Designing a minibinder against Alteromonas arginine decarboxylase

This site on Alteromonas arginine decarboxylase poses a problem of mixed chemistry. Its helices and loops set oily side chains among polar and charged ones, and a binder has to cover the oily surface without stranding polar groups away from water.

The target sequence is: MYQPPYKIENLDNWICITLRGVWDMATNIQYLSALANELNAKKGKSFNIAVDMRGWVVPFSEITERIKAPIHLDRRNQRCEVWLEEQGMKVDHIADKFFNEQHVKLTRTYSSSDFLAHIKVLENEPLVSHMSQWLQQNQVDKQN

The starting binder, a 63-residue helical design, is: SNFMTAEELIKALVKELARELVEEHGDDDEVIEVAKELIGNGAFNKEMRKLFREAIKEIRRSQ

A model of the two together, with the target as the first chain:
């Protein structure tokens, strides 16, 4: 079943993002533009971000690899970010580039149960249930 | 000073994609239309079009 390369949704005060499949450079540009627009739309409102990276093939960009400086998104009203990664997924360089020397706490998790456990520390049961449904609705096709 | 903004990153990626497209297409309008098709109408707004035109101009000047 086709899944889009990314999807950005709002669940209460959380921006919920899925990343899927193999990206080309155009997709990377499209995503970054969409993310930047979503963050700008949160001006004056407190929010968090959840990113589900299951089934994502981490894109390689020669120009991105040459950039040594941290990359700062507009996180002024962002309180935290929680990632759902796959075991062995190599995204340390992304975490370093986008969160180094920033006020936002990044929590990285490697299973749906660990992800939901962290959401439960932060939120009430209705939102945890919505997040669980969001993860279930966006499960990865295991026959890649 | 010691960081790159999202806008600067996008501009760098646009320049890289434009470089690839200019090699495949000789006409600047064709490059723009292919870029629009690849990136999608929603993301290919006025600012994105301007970034691509500036990148193409720079690339052609250096050839």
């Amino acid at each position: 079943m086709y899944q889009p390369p990314y999807k950005i949704e709002n669940l209460d005060n959380w921006i919920c993002i899925t990343l899927r499949g193999v990206w080309d450079m155009a997709t990377n540009i499209q995503y970054l533009s969409a993310l930047a627009n979503e963050l700008n739309a949160k001006k004056g409102k407190s929010f968090n971000i959840a990113v589900d990276m299951r089934g994502w093939v981490v894109p390689f960009s020669e120009i991105t690899e040459r950039i040594k400086a941290p990359i700062h998104l507009d996180r002024r009203n962002q309180r935290c970010e929680v990632w759902l990664e796959e075991q062995g997924m190599k995204v340390d360089h992304i975490a370093d580039k986008f969160f180094n020397e920033q006020h936002v706490k990044l929590t990285r998790t490697y299973s749906s149960s660990d992800f939901l456990a962290h959401i439960k520390v932060l939120e009430n049961e209705p939102l945890v249930s919505h997040m669980s449904q969001w993860l279930q609705q966006n499960q990865v096709d295991k026959q890649n | 000073s010691n960081f790159m903004t999202a806008e600067e990153l996008i501009k760098a990626l646009v320049k890289e994609l434009a470089r690839e497209l200019v090699e495949e297409h000789g006409d600047d309008d064709e490059v723009i239309e292919v870029a629009k098709e690849l990136i999608g109408n929603g993301a290919f707004n006025k600012e994105m079009r301007k970034l691509f035109r500036e990148a193409i101009k720079e690339i052609r000047r250096s050839q």

All structures and binding effects here are computational predictions, with no experimental measurement behind them. Each mutant is made from the running best, initially the starting binder, and replaces it only if predicted to bind better.

1. True or false: A6D, at a helix 1 alanine that only grazes target His72 and Leu73, weakens binding. True, predicted binding is weaker. Asp6 rests against target Leu73, and placing a carboxylate beside a nonpolar side chain probably costs it favorable contact with water.

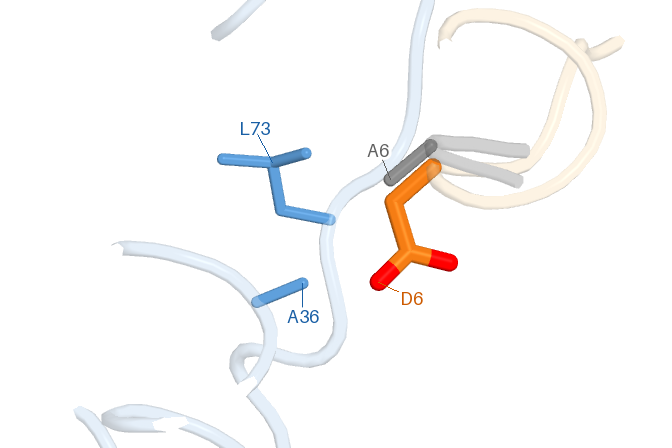
A6D is shown with the old side chain in gray, the new one in orange, and target Ala36 and Leu73 in blue. These views use one predicted model apiece and draw its polar contacts as dashes; only those that persist from model to model count as bonds in the text.

2. Binder Leu13, in helix 1, lies against target Ile29. After L13Y, does binding go down? Yes, predicted binding falls sharply. The mutant cannot be placed reliably on the target, so its contacts are unknown, but the aromatic ring may be too bulky here.

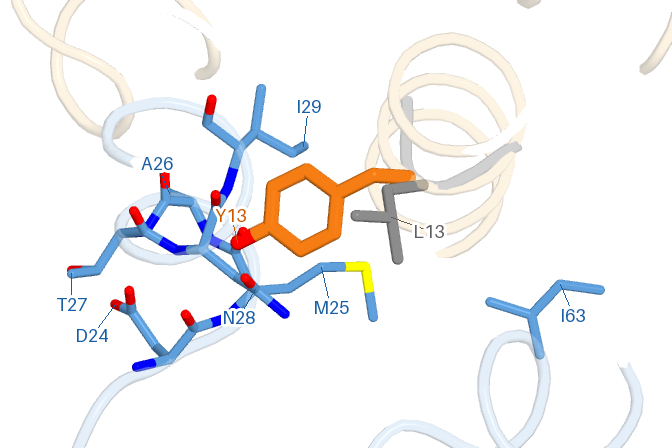
L13Y is overlaid on the earlier pose, near target Met25, Asn28, Ile29 and Ile63.

3. Binder Met4, in a loop, touches target Ile67 and forms backbone hydrogen bonds with target Pro70 and His72. Does M4L hurt binding? No, predicted binding is essentially unchanged, and Met4 stays. Leucine keeps the same contacts, plausibly because it is similarly nonpolar and the hydrogen bonds use only main-chain atoms.

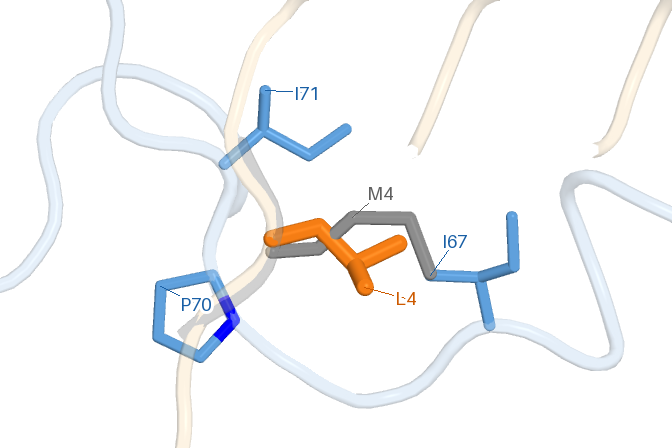
M4L is shown with target Ile67, Pro70 and Ile71.

4. F3Q changes a loop residue lying on target His72, V14Y a helix 1 residue on target Ile29, and I39S a helix 2 residue that touches target Ala26 and Ile29 and hydrogen bonds through its backbone to target Gln30. What happens to binding? It likely drops a long way. No dependable bound arrangement emerges. Lost nonpolar surface or crowding by tyrosine could each contribute.

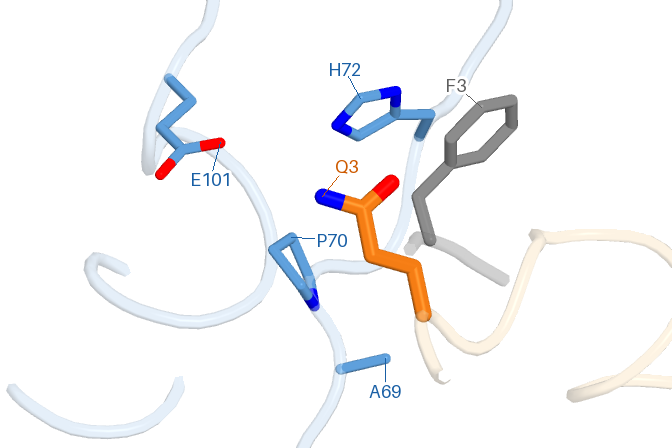
F3Q is overlaid on the earlier pose, near target Ala69, Pro70 and His72.

5. True or false: F52W, at a helix 3 residue with no lasting target contact, weakens binding. True, the mutant is predicted to bind far less tightly. Trp52 also stays off the target, while binder Phe3 gains a contact with target Pro70. The contacts do not explain the loss; the larger ring may disturb the binder's own packing.

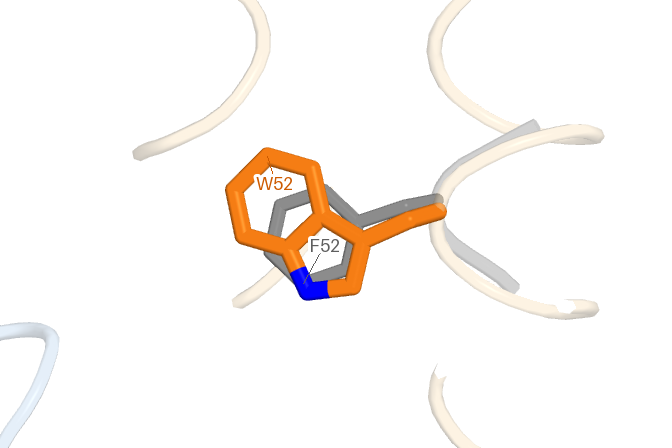
F52W is shown, with no target residue close enough to draw.

6. Binder Phe3 meets target His72, binder Val14 meets target Ile29, and binder Glu20 skims target Met25 from helix 1. After F3N, V14A and E20R, does binding go down? Yes, steeply in the prediction, and the binder's placement becomes uncertain. Two nonpolar side chains shrink while a charge reverses, so no single edit can be blamed.

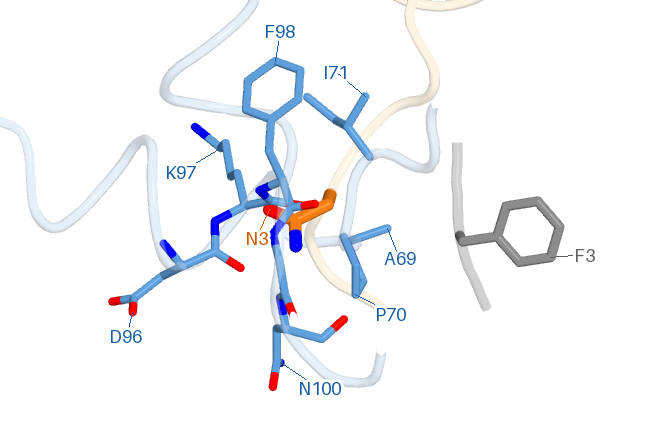
F3N is overlaid on the earlier pose, near target Pro70, Ile71 and Phe98.

7. Binder Leu17 in helix 1 covers target Met25, Ala26 and Ile29, binder Leu38 in helix 2 brushes target Ala26, and binder Met48 in helix 3 touches target Ile29. Do L17I, L38K and M48V hurt binding? Yes, predicted binding suffers badly. There is no trustworthy complex to inspect, but altered branching, added charge and shorter reach could all spoil this nonpolar fit.

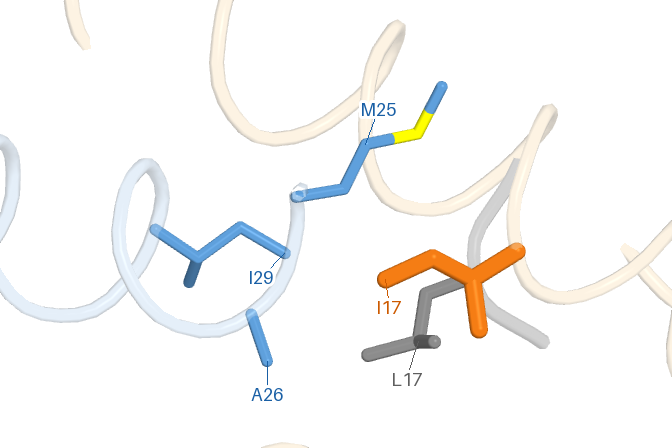
L17I is shown with target Met25, Ala26 and Ile29.

8. Along helix 1, I10L changes a residue on target Leu32 and Ser33, L13K one on target Ile29, and E16S one on target Met25. What happens to binding? It likely falls a great deal, and the model finds no convincing way to seat the binder. A lysine charge beside target Ile29 is one possible cause, though it is not tested alone.

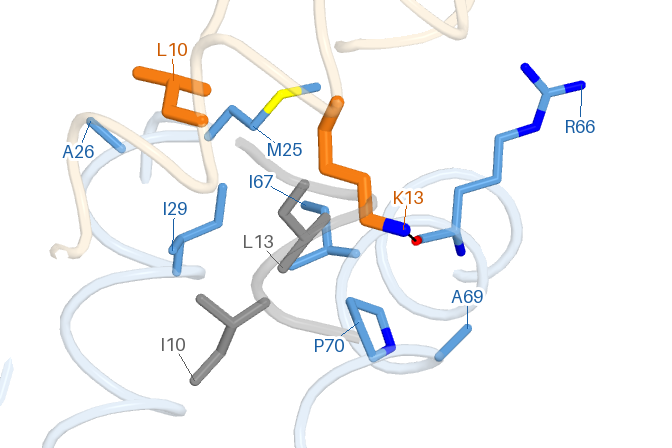
L13K and I10L are shown with target Met25, Ile29, Arg66 and Ile67.

9. Binder Phe3 contacts target His72, binder Glu16 contacts target Met25, and binder Ile39 engages target Ala26, Ile29 and Gln30. True or false: F3N, E16Q and I39T together weaken binding. True, computed binding is much weaker, with no reliable bound structure. Polar replacements for phenylalanine and isoleucine may give up useful packing, and the lost charge could also matter.

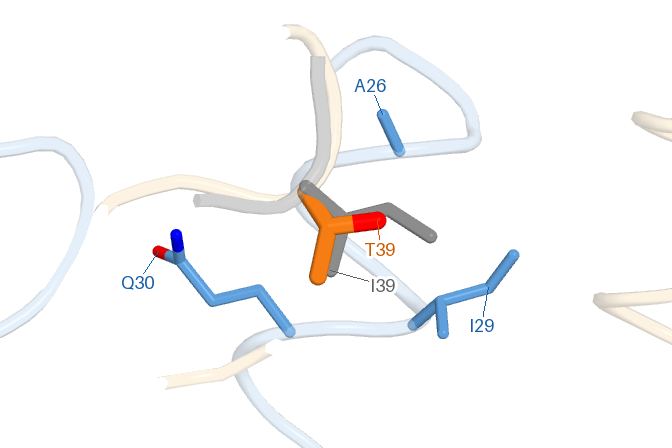
I39T is overlaid on the earlier pose, near target Ala26, Ile29 and Gln30.

10. In helix 1, binder Leu9 touches target Leu32 and Ile71, binder Ala12 grazes target Ile63, and binder Leu17 covers target Met25, Ala26 and Ile29. After L9P, A12I and L17M, does binding go down? Yes, the predicted loss is large. Pro9 keeps its partners, Ile12 reaches target Ile67 and binder Leu13 gains target Asn28, but Met17 holds only target Met25. Binder Met4 loses both its packing and its backbone hydrogen bonds. Proline, which lacks an amide hydrogen, may distort the helix and displace the preceding loop, though the edits are not separated.

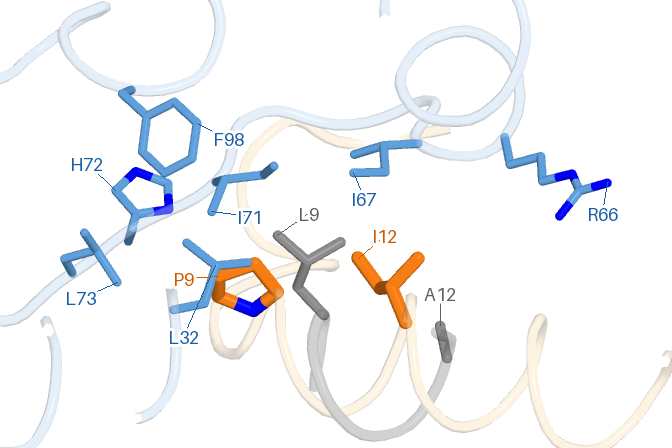
L9P and A12I are shown with target Leu32, Ile67, Ile71 and Phe98.

11. Binder Ala6 skims target His72 and Leu73, binder Ile10 sits on target Leu32 and Ser33, and binder Leu17 spans target Met25, Ala26 and Ile29. Do A6T, I10R and L17E hurt binding? Yes, severely in the prediction, leaving the complex ill defined. Charged side chains probably suit these largely nonpolar patches poorly.

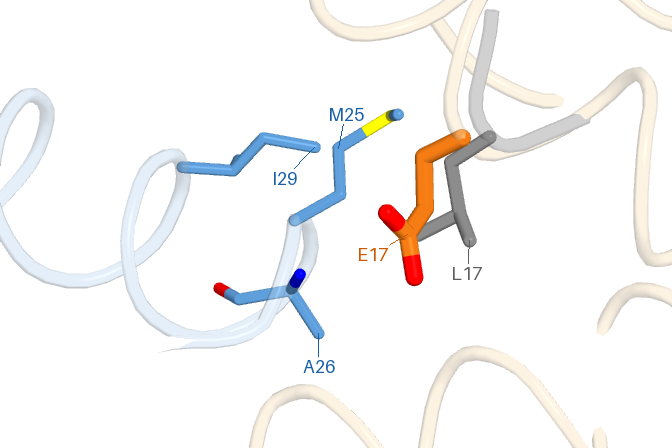
L17E is overlaid on the earlier pose, near target Met25, Ala26 and Ile29.

12. M48Y replaces the helix 3 methionine that leans on target Ile29. What happens to binding? It likely goes far down. The binder sits differently, and Tyr48 hardly reaches target Ile29. A rigid ring may not fit where a flexible methionine does.

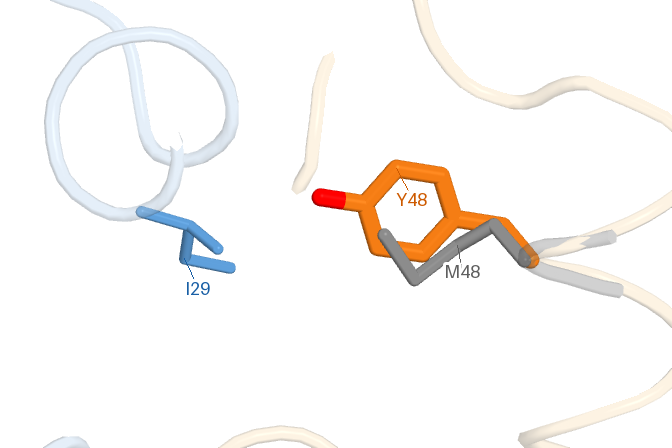
M48Y is shown near target Ile29, with the old binder overlaid on the new pose.

13. True or false: I10W, at the helix 1 isoleucine on target Leu32 and Ser33, weakens binding. True, the mutant is expected to bind far less tightly. Its position on the target is unresolved, but the broad indole ring is probably too large for the space between the helices.

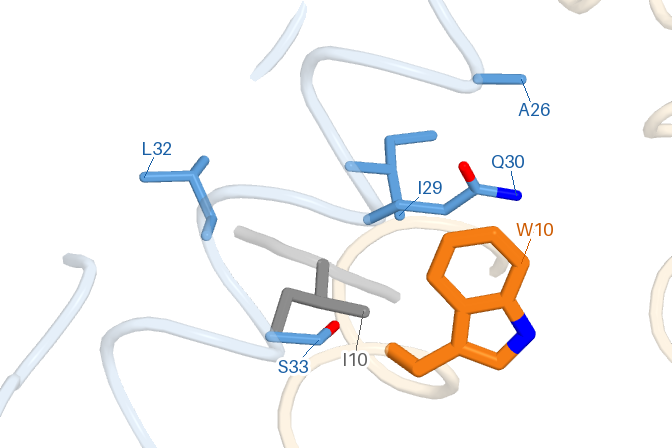
I10W is shown with target Ile29, Gln30, Leu32 and Ser33.

14. Binder Leu17 lies across target Met25, Ala26 and Ile29. After L17Y, does binding go down? No, predicted binding goes up instead, and this mutant becomes the running best. Tyr17 keeps the same partners, and binder Leu13 now also touches target Met25. The flat ring may cover this nonpolar patch more fully than leucine does.

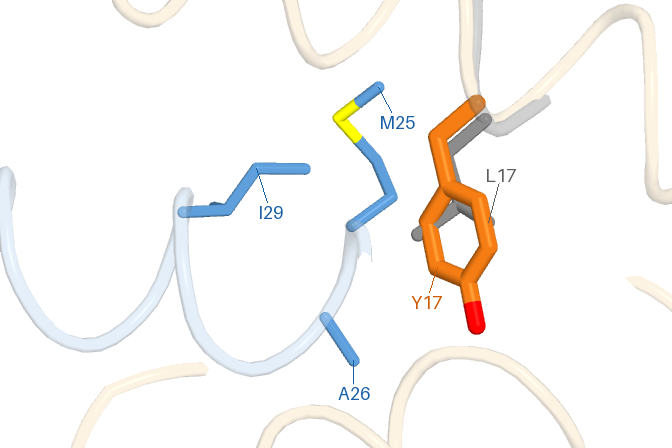
L17Y is shown with target Met25, Ala26 and Ile29.

15. In the running best, binder Ala6 makes only glancing contact with target Ala36, His72 and Leu73. Does A6L hurt binding? No, it is predicted to help, and it is carried forward with L17Y. Leu6 settles against target Leu32 and Ala36, apparently filling nonpolar space that alanine is too short to reach and that charged aspartate suits poorly.

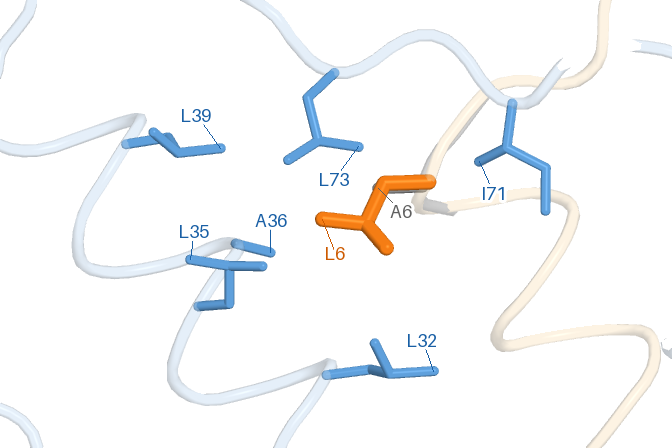
A6L is shown with target Leu32, Leu35, Ala36 and Leu73.

16. L13N replaces a leucine that now touches target Met25 and Ile29. What happens to binding? It likely stays put, so the running best keeps Leu13. Asn13 hydrogen bonds to target Asn28 and still meets target Ile29, while binder Leu6 gains target Leu35. These gains may roughly offset the lost packing on target Met25.

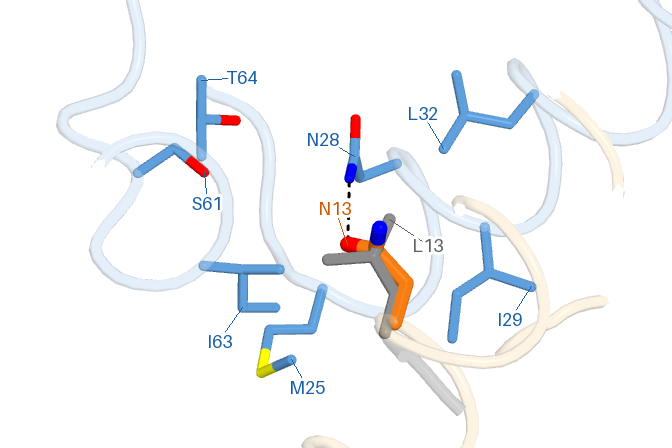
L13N is shown with target Met25, Asn28, Ile29 and Ile63.

17. True or false: I10A, at the isoleucine that rests on target Leu32 in the running best, weakens binding. True, predicted binding is far weaker, and no credible complex results. A lone methyl group probably leaves a gap. Taken with I10W, this suggests that the position needs a side chain of intermediate size.

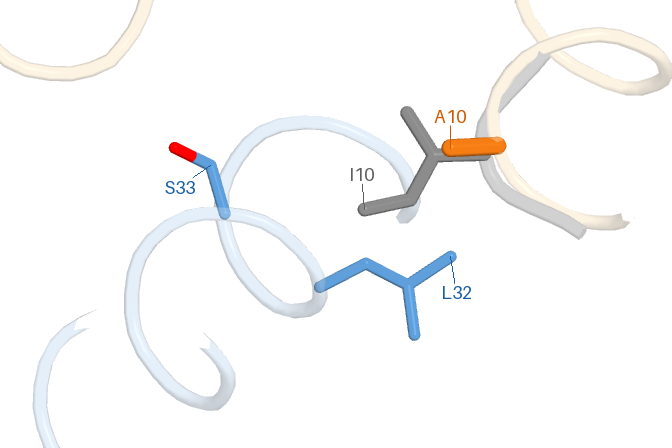
I10A is shown with target Leu32 and Ser33.

18. Binder Ala12 grazes target Ile63, binder Leu13 touches target Met25 and Ile29, and binder Asn41, in a loop, has no lasting target contact. After A12E, L13N and N41A, does binding go down? No, predicted binding rises, and all three edits are kept. Asn13 hydrogen bonds to target Asn28 and lies against target Ile29 and Ile63, while binder Leu6 gains target Leu35. Glu12 still only grazes target Ile63, and Ala41 stays off the interface. Since L13N alone is about neutral, the gain seems to need one or both companion edits, whose own contacts do not explain it.

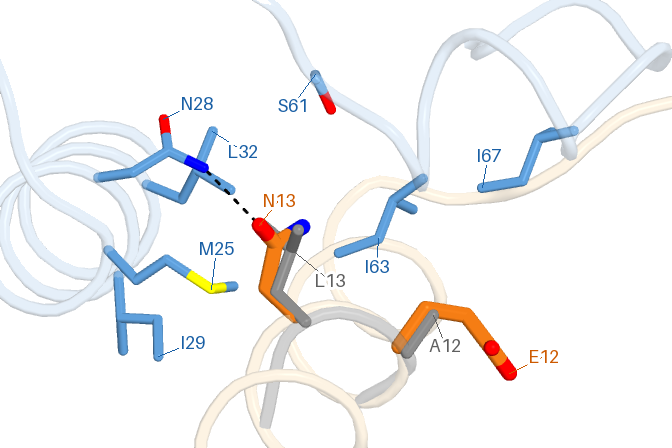
L13N and A12E are shown with target Asn28, Ile29, Ile63 and Ile67.

The overall best design carries A6L, A12E, L13N, L17Y and N41A. It is predicted to bind far better than the start, and its interface is modelled with confidence.

Its sequence is: SNFMTLEELIKENVKEYARELVEEHGDDDEVIEVAKELIGAGAFNKEMRKLFREAIKEIRRSQ

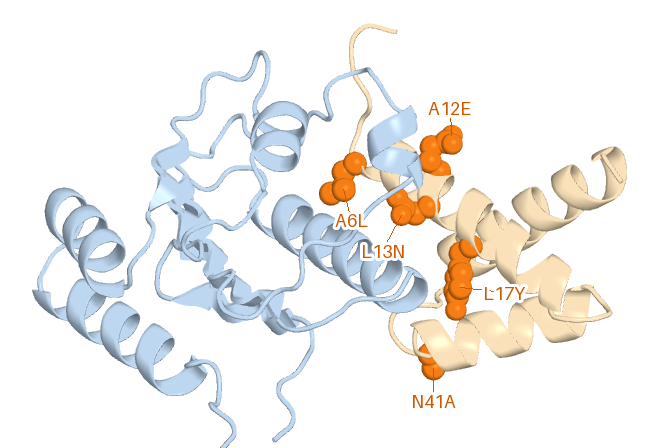
The whole final complex is shown with the target in pale blue, the binder in pale orange, and side chains that differ from the start as orange spheres.

The predictions favor a closely fitted nonpolar face over the target helix bearing Ile29 and Leu32. Binder Val14, Tyr17, Ile39 and Met48 surround target Ile29, while binder Leu6, Leu9 and Ile10 gather around target Leu32. Extra bulk is favored in two places: leucine at binder position 6, and tyrosine at 17, over target Met25 and Ala26.

Polar groups are accommodated where they find partners. In the final model, binder Asn13 hydrogen bonds to target Asn28, and binder Glu16 forms a salt bridge with target Arg66, although the like charge of target Glu62 is close. The backbone of binder position 4 pairs with target Pro70 and His72, with either methionine or leucine as its side chain.

The predictions disfavor aspartate at binder position 6, alanine or tryptophan at 10, tyrosine at 13 or 48, and tryptophan at 52. Less certainly, because the evidence comes from combined edits, they also argue against proline within helix 1, charges at binder positions 10, 13 and 17, and polar replacements for binder Phe3 and Ile39.